Q: What is the target?

A: It is the KH-like domain of Der, a GTPase involved in ribosome assembly, from Psychrobacter sp.

Q: The target sequence is: FKVSTNRLTQILEDAVAANPPPMSGGRRIKLRYAHLGGHNPPIIVIHGNQTGSLPKSYQRYLENEFRKVFNLEGTPLKVEFKLNT

The starting antibody Fv is: VH: EVQLQESGPSLVKPSQTLSLTCSVTGDSVTSLAWSWIRKFPGNKLEYMGYIDSGGDTYYHPSLKSRISITRDTSKNQYYLQLNSVTTEDTATYYCARHSGEYWGQGTSVTVSS VL: DIVLTQSPATLSVTPGDSVSLSCRASQSVSNKLHWYQQKSHESPRLLIKYANTLMSGIPSRFSGSGSGTDFTLSINSVETEDFGMYFCQQLGEDTRTFGGGTKLEIK

Structure prediction before any mutation:
């Protein structure tokens, strides 16, 4: 499983455009980019601000969007979130 | 296929409230974000706001005091309410999926005495 | 608000000509710019998302380029169904603004 940061970030941007992340603490959670962070299973690492406040329902939404694009239904795929800066 | 249809009055008097409904089929109003956009005479488009999957809203700052976007998940509809309208609110109003690929046909609203 | 300036306001061409439409943003929007087509009595139709990604079902004669503040929509060999209004939209902030539009009309 190999995919570029640019492609992963484009998938993230499409998912966010279709359904923006919620507000937290009066500010909208912002997701900046995604990259591959591991293999077996694939791990997609998403960077942004306030990522620790992201609801589990939104995290599952993003996981499902990546699974759809890569046709990984029934295959383990992990998405991890990191605070940028 | 996702389809959106606007409905509501075509004529509203100044100072009254404009209320529009968007009926959505082929997708859920709670799965994604949904927008209202209007086109003024002279072909100028204005983005009015949206409601996200969690029910939180964003409104254009110029409309923030007068606009409300709500939804009814059981009817799979979302709504625009614009208070205290003036003739400057005369426009064609569109509902659209926030990502921009599905739009309603538009509904013409005239604000006139 | 981020202001989008589209030029020219009107572009008169003969079918078969190739054209470019300009959209300039008052500040950088990175790649967060969409292009729409709107024909008379129709709703806007999304052509290009994120500056250069062609939407499914849009003919390959359409393409987008640019980033930051300067963006271009190109139509290679205009066909009769392409005449109408073209709008750019920025998504660099929650207040998603549109350009004033370019009218593509037959010469």
């Amino acid at each position: 499983f190999k995919v570029s940061t640019n492609r992963l970030t484009q998938i993230l941007e499409d998912a966010v455009a279709a359904n923006p992340p919620p507000m937290s603490g009066g500010r909208r959670i912002k997701l900046r980019y995604a990259h591959l962070g591991g293999h077996n299973p694939p791990i997609i690492v998403i960077h942004g601000n306030q990522t620790g406040s992201l609801p589990k329902s939104y995290q599952r939404y993003l996981e499902n969007e990546f699974r759809k694009v890569f046709n990984l239904e029934g295959t383990p795929l992990k998405v991890e979130f990191k605070l940028n800066t | 296929e996702v389809q959106l249809q606007e409905s509501g009055p075509s004529l509203v008097k100044p100072s009254q409230t404009l209320s529009l409904t968007c009926s959505v089929t082929g997708d859920s109003v709670t799965s994604l974000a949904w927008s209202w956009i209007r086109k003024f005479p002279g072909n100028k488009l204005e983005y009015m706001g949206y409601i996200d999957s969690g029910g939180d809203t964003y409104y254009h700052p110029s409309l923030k005091s007068r606009i409300s976007i709500t939804r009814d998940t059981s009817k799979n509809q979302y709504y625009l309410q614009l208070n205290s309208v003036t003739t400057e609110d005369t426009a064609t109003y569109y509902c659209a999926r926030h990502s921009g690929e599905y739009w309603g046909q538009g509904t013409s609203v005239t604000v006139s005495s | 608000d981020i202001v989008l300036t589209q030029s020219p306001a009107t572009l008169s061409v003969t079918p078969g000509d190739s054209v470019s439409l300009s959209c300039r943003a008052s500040q950088s929007v990175s790649n967060k710019l969409h292009w729409y087509q709107q024909k008379s009595h129709e709703s806007p139709r999304l052509l290009i998302k994120y500056a250069n990604t062609l939407m499914s079902g849009i003919p390959s004669r359409f393409s987008g380029s640019g980033s930051g503040t300067d963006f271009t929509l190109s139509i290679n060999s205009v066909e009769t169904e392409d005449f109408g209004m073209y709008f750019c939209q920025q998504l660099g902030e929650d207040t998603r603004t549109f350009g004033g539009g370019t009218k593509l009309e037959i010469k």

Where is the site?

A: It spans a helical stretch from Q10 to A18, the proline-rich loop from N19 to M23, loop residues R28 and I29, and helical Y61, E65 and K68. Antibody residues are marked HC (heavy chain) or LC (light chain) and numbered sequentially along each chain; unmarked residues belong to the target. All structures and binding effects here come from prediction, not laboratory measurement.

Q: What does HC S53G do in CDR-H2?

A: The calculation disfavors it. Neither the start nor the mutant has a reliable pose, so contacts cannot explain why.

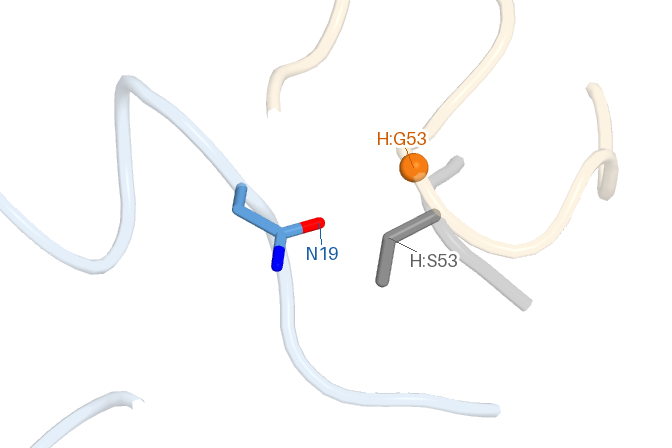
HC S53G near N19, with the old side chain gray, the new one orange and target residues blue. These views use one predicted model apiece and draw its polar contacts as dashes; the text counts only contacts that most of the models share.

Q: How about HC H98L in CDR-H3?

A: It is predicted to weaken binding. Leucine replaces a polar ring with an aliphatic group, but the pose remains too uncertain to interpret.

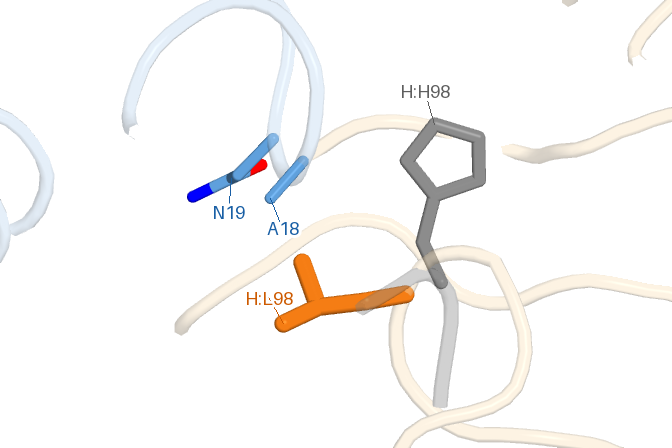
HC H98L near A18 and N19, with the old binder overlaid on the new pose.

Q: And HC A33G in CDR-H1?

A: The modelled interface deteriorates, again without a dependable pose. Losing the methyl group might loosen the backbone. The start remains the current lead.

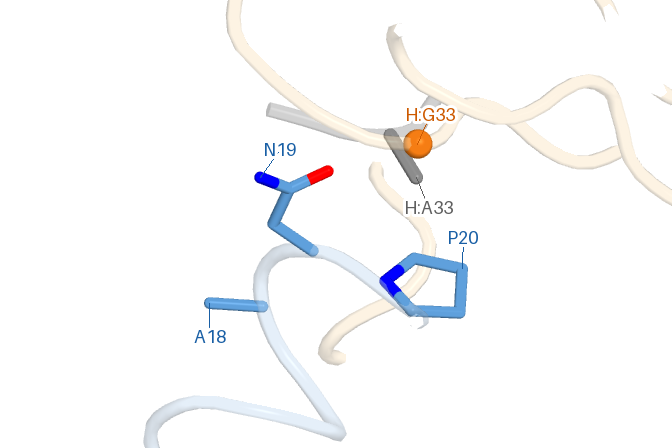
HC A33G near A18, N19 and P20.

Q: What happens with LC D94Y in CDR-L3?

A: The modelled interface improves, and this mutant becomes the current lead. The aspartate version had no trustworthy placement, whereas tyrosine rests against P20 and R28 and hydrogen-bonds to the I29 backbone. A broad ring with a polar tip probably suits this loop's mix of nonpolar surface and exposed backbone.

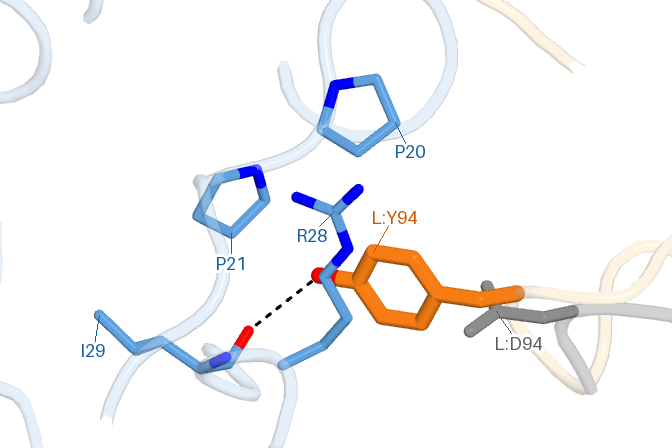
LC D94Y with P20, P21, R28 and I29.

Q: How does LC R96K fare in the same CDR?

A: It is disfavored by the calculation. Arginine hydrogen-bonds to the A17 backbone, while lysine holds no stable contact, and the LC Y50 bond to D14 also disappears. Positive charge alone seems insufficient without arginine's reach and geometry.

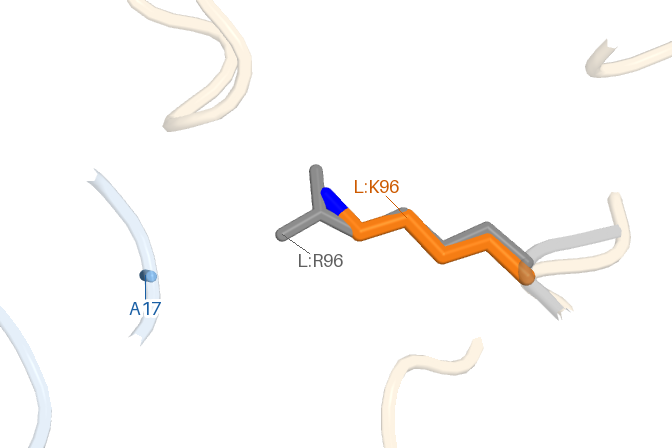
LC R96K beside A17.

Q: What about HC Y58I in CDR-H2?

A: Predicted binding is essentially unchanged, so the current lead stays. Tyrosine only grazes R28, while isoleucine lies against M23. That gain may be offset by the loss of LC Y50's bond to D14 and LC Y94's contact with P20.

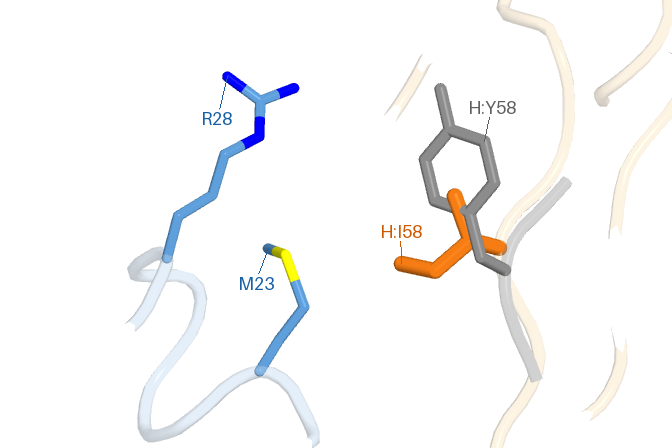
HC Y58I with M23 and R28.

Q: What comes of HC L32Y in CDR-H1?

A: The calculation favors it, and it joins LC Y94 in the current lead. Leucine sits against A18 and Y61. Tyrosine keeps both contacts and reaches E65, touching it and forming a hydrogen bond. That extension apparently outweighs losing the bond between LC Y50 and D14.

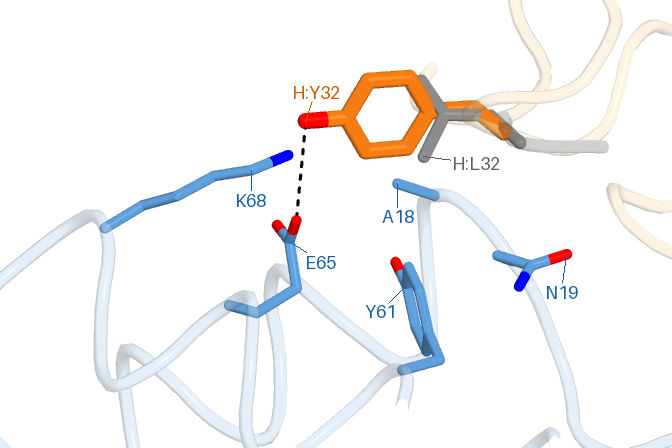
HC L32Y with A18, N19, Y61, E65 and K68.

Q: And LC E93D in CDR-L3?

A: The modelled interface deteriorates sharply. Glutamate merely brushes R28, and the shorter aspartate has no lasting contact, which hardly explains so large an effect. However, LC K32 loses its salt bridge to E13, and LC Y94 loses P20 and a hydrogen bond to the P21 backbone. The substitution may shift the whole CDR.

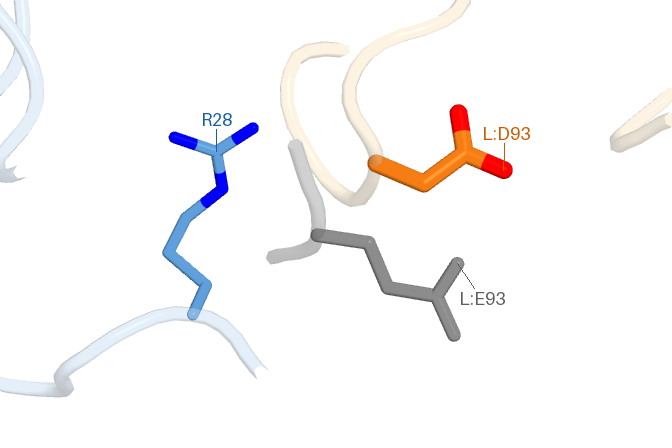
LC E93D beside R28.

Q: What does HC Y50T do in CDR-H2?

A: It is predicted to weaken binding greatly. Tyrosine lies against P20, and with threonine the complex no longer has a reliable pose. Aromatic rings pair well with proline, and threonine is probably too small to supply that surface.

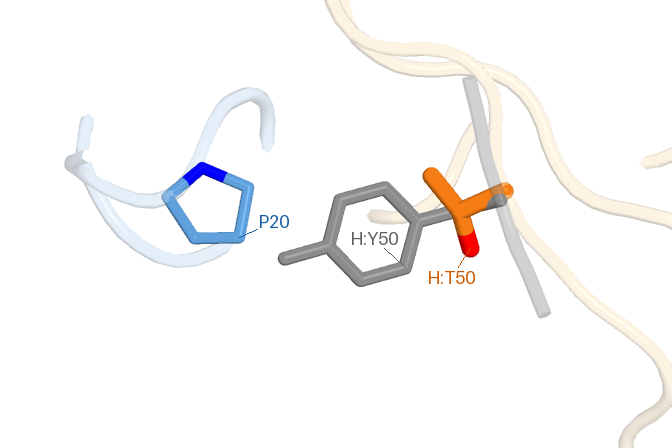
HC Y50T beside P20.

Q: How about LC T53Q in CDR-L2?

A: The calculation is about indifferent, and threonine is kept. Both side chains only skim Q10, suggesting a peripheral position. The LC K32 salt bridge to E13 disappears without an evident net cost.

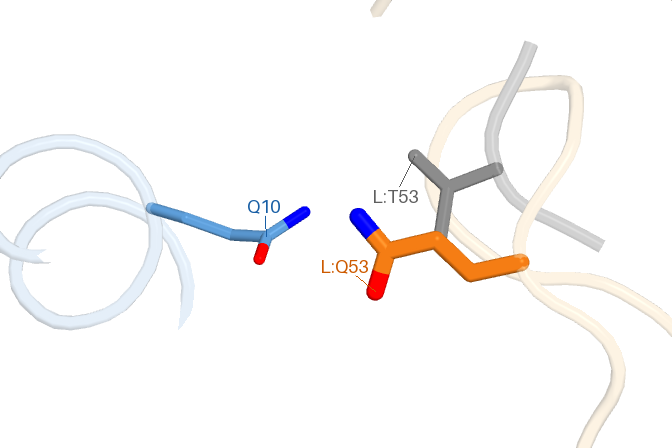
LC T53Q beside Q10.

Q: What happens with HC A33V?

A: It is strongly disfavored by the calculation. In the current lead, alanine makes a backbone-to-backbone hydrogen bond with A18; with valine, the pose becomes uncertain. Branching may obstruct that close approach. Since glycine also fared worse in the starting design, alanine appears to balance compactness and backbone restraint.

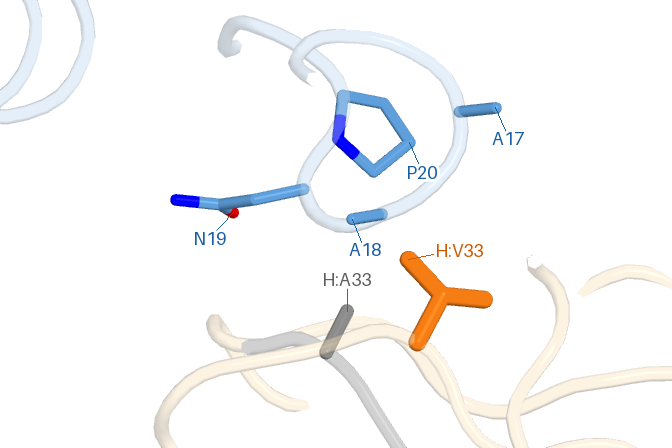
HC A33V near A17, A18, N19 and P20.

Q: And LC Y94L?

A: Predicted binding weakens. Tyrosine now contacts P20 and M23 and hydrogen-bonds to the P21 backbone. Leucine touches M23 and R28 but gives up P20 and the bond. Taken with the original aspartate, this suggests the position benefits from bulk and a hydrogen-bond donor together.

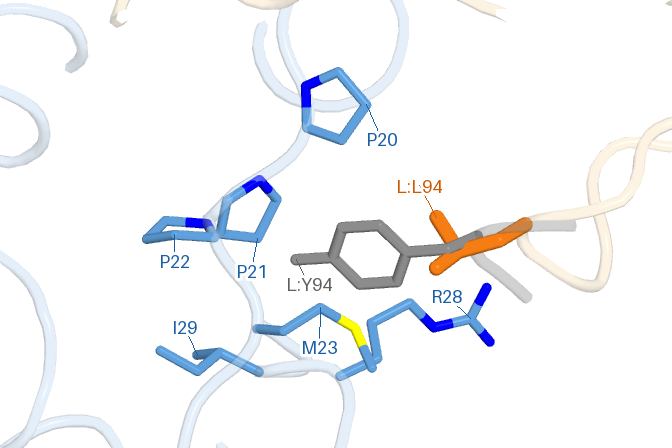
LC Y94L with P20 through M23, R28 and I29.

Q: How does LC R96Y fare?

A: The modelled interface deteriorates. Arginine's bond to the A17 backbone gives way to glancing contacts with P20 and R28. HC S99 gains a backbone bond to A17, but LC K32 loses its E13 salt bridge and LC Y94 loses P20 and P21. Like lysine, tyrosine seems unable to reproduce arginine's bonding geometry.

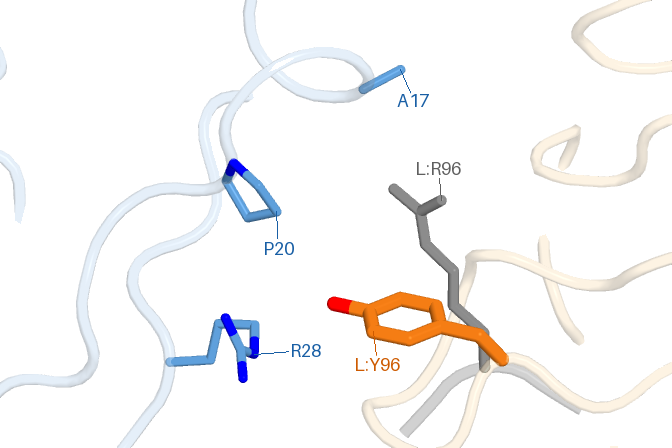
LC R96Y with A17, P20 and R28.

Q: What about LC Y50R in CDR-L2?

A: It is predicted to strengthen binding and is carried into the current lead. Tyrosine lies against E13 and hydrogen-bonds to its backbone. Arginine contacts Q10 and E13 and forms salt bridges with both E13 and D14, so charge complementarity is the likely benefit. LC K49 also gains contact with D14 and LC L91 with A17, although LC Y94 loses P20.

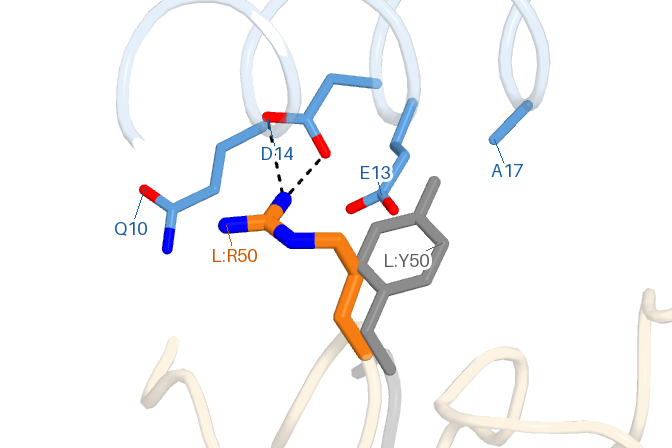
LC Y50R with Q10, E13, D14 and A17.

Q: What does HC D52K do in CDR-H2?

A: The calculation disfavors it. Aspartate lightly touches N19, P20 and P22, whereas lysine hydrogen-bonds to the P21 backbone. LC Y94 regains P20, while LC N31 loses a hydrogen bond to E13. These mixed changes do not clearly explain the result.

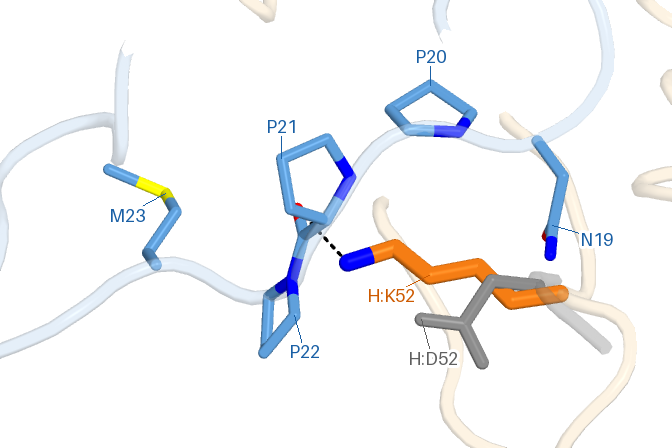
HC D52K with N19 through M23.

Q: And HC S99V in CDR-H3?

A: Predicted binding weakens substantially. Serine and valine both sit against A18, so the contacts offer no explanation. Valine's branching or its lack of a hydroxyl might be responsible.

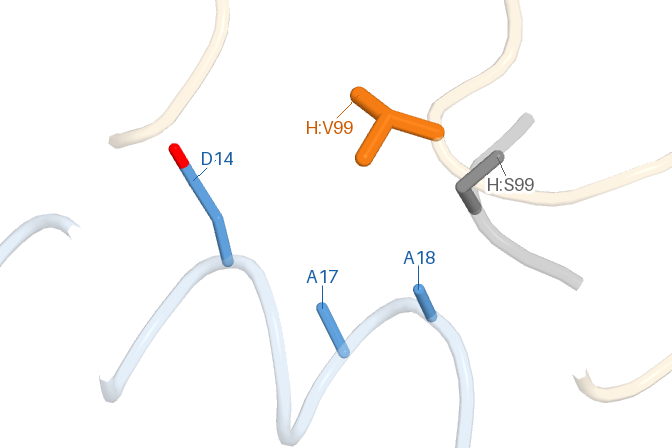
HC S99V with D14, A17 and A18.

Q: Which design is best overall?

A: The one combining LC D94Y, HC L32Y and LC Y50R. The calculation favors it by a wide margin over the start, and its modelled interface is confident.

Its sequence is: VH: EVQLQESGPSLVKPSQTLSLTCSVTGDSVTSYAWSWIRKFPGNKLEYMGYIDSGGDTYYHPSLKSRISITRDTSKNQYYLQLNSVTTEDTATYYCARHSGEYWGQGTSVTVSS VL: DIVLTQSPATLSVTPGDSVSLSCRASQSVSNKLHWYQQKSHESPRLLIKRANTLMSGIPSRFSGSGSGTDFTLSINSVETEDFGMYFCQQLGEYTRTFGGGTKLEIK

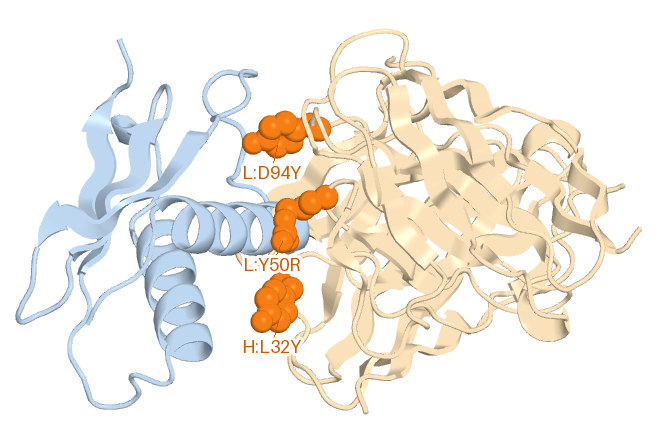
The final complex, with the target pale blue, the binder pale orange and the substituted side chains as orange spheres.

Q: What does this target want from a binder?

A: The predictions favor positive charge facing E13 and D14. LC R50 bridges both, supported by LC K32 at E13 and framework residue LC K49 at D14.

Around A17 and A18, they favor a close fit and backbone hydrogen bonds. That means arginine at LC 96, alanine at HC 33 and serine at HC 99, with HC H98 resting against A18 and P20.

They also favor tyrosines at three positions. HC Y50 covers P20, while LC Y94 bonds to the P21 backbone and contacts M23 and R28. HC Y32 spans A18, Y61 and E65, hydrogen-bonding to E65 and, in the final model, K68.

They disfavor smaller replacements for those tyrosines, valine beside A18, glycine at HC 33, and lysine or tyrosine at LC 96. HC S53, which hydrogen-bonds to N19 in the final model, is best kept, as are LC E93 and HC D52 despite their faint contacts. HC 58 and LC 53 each tolerate the one substitution tried, with no predicted gain.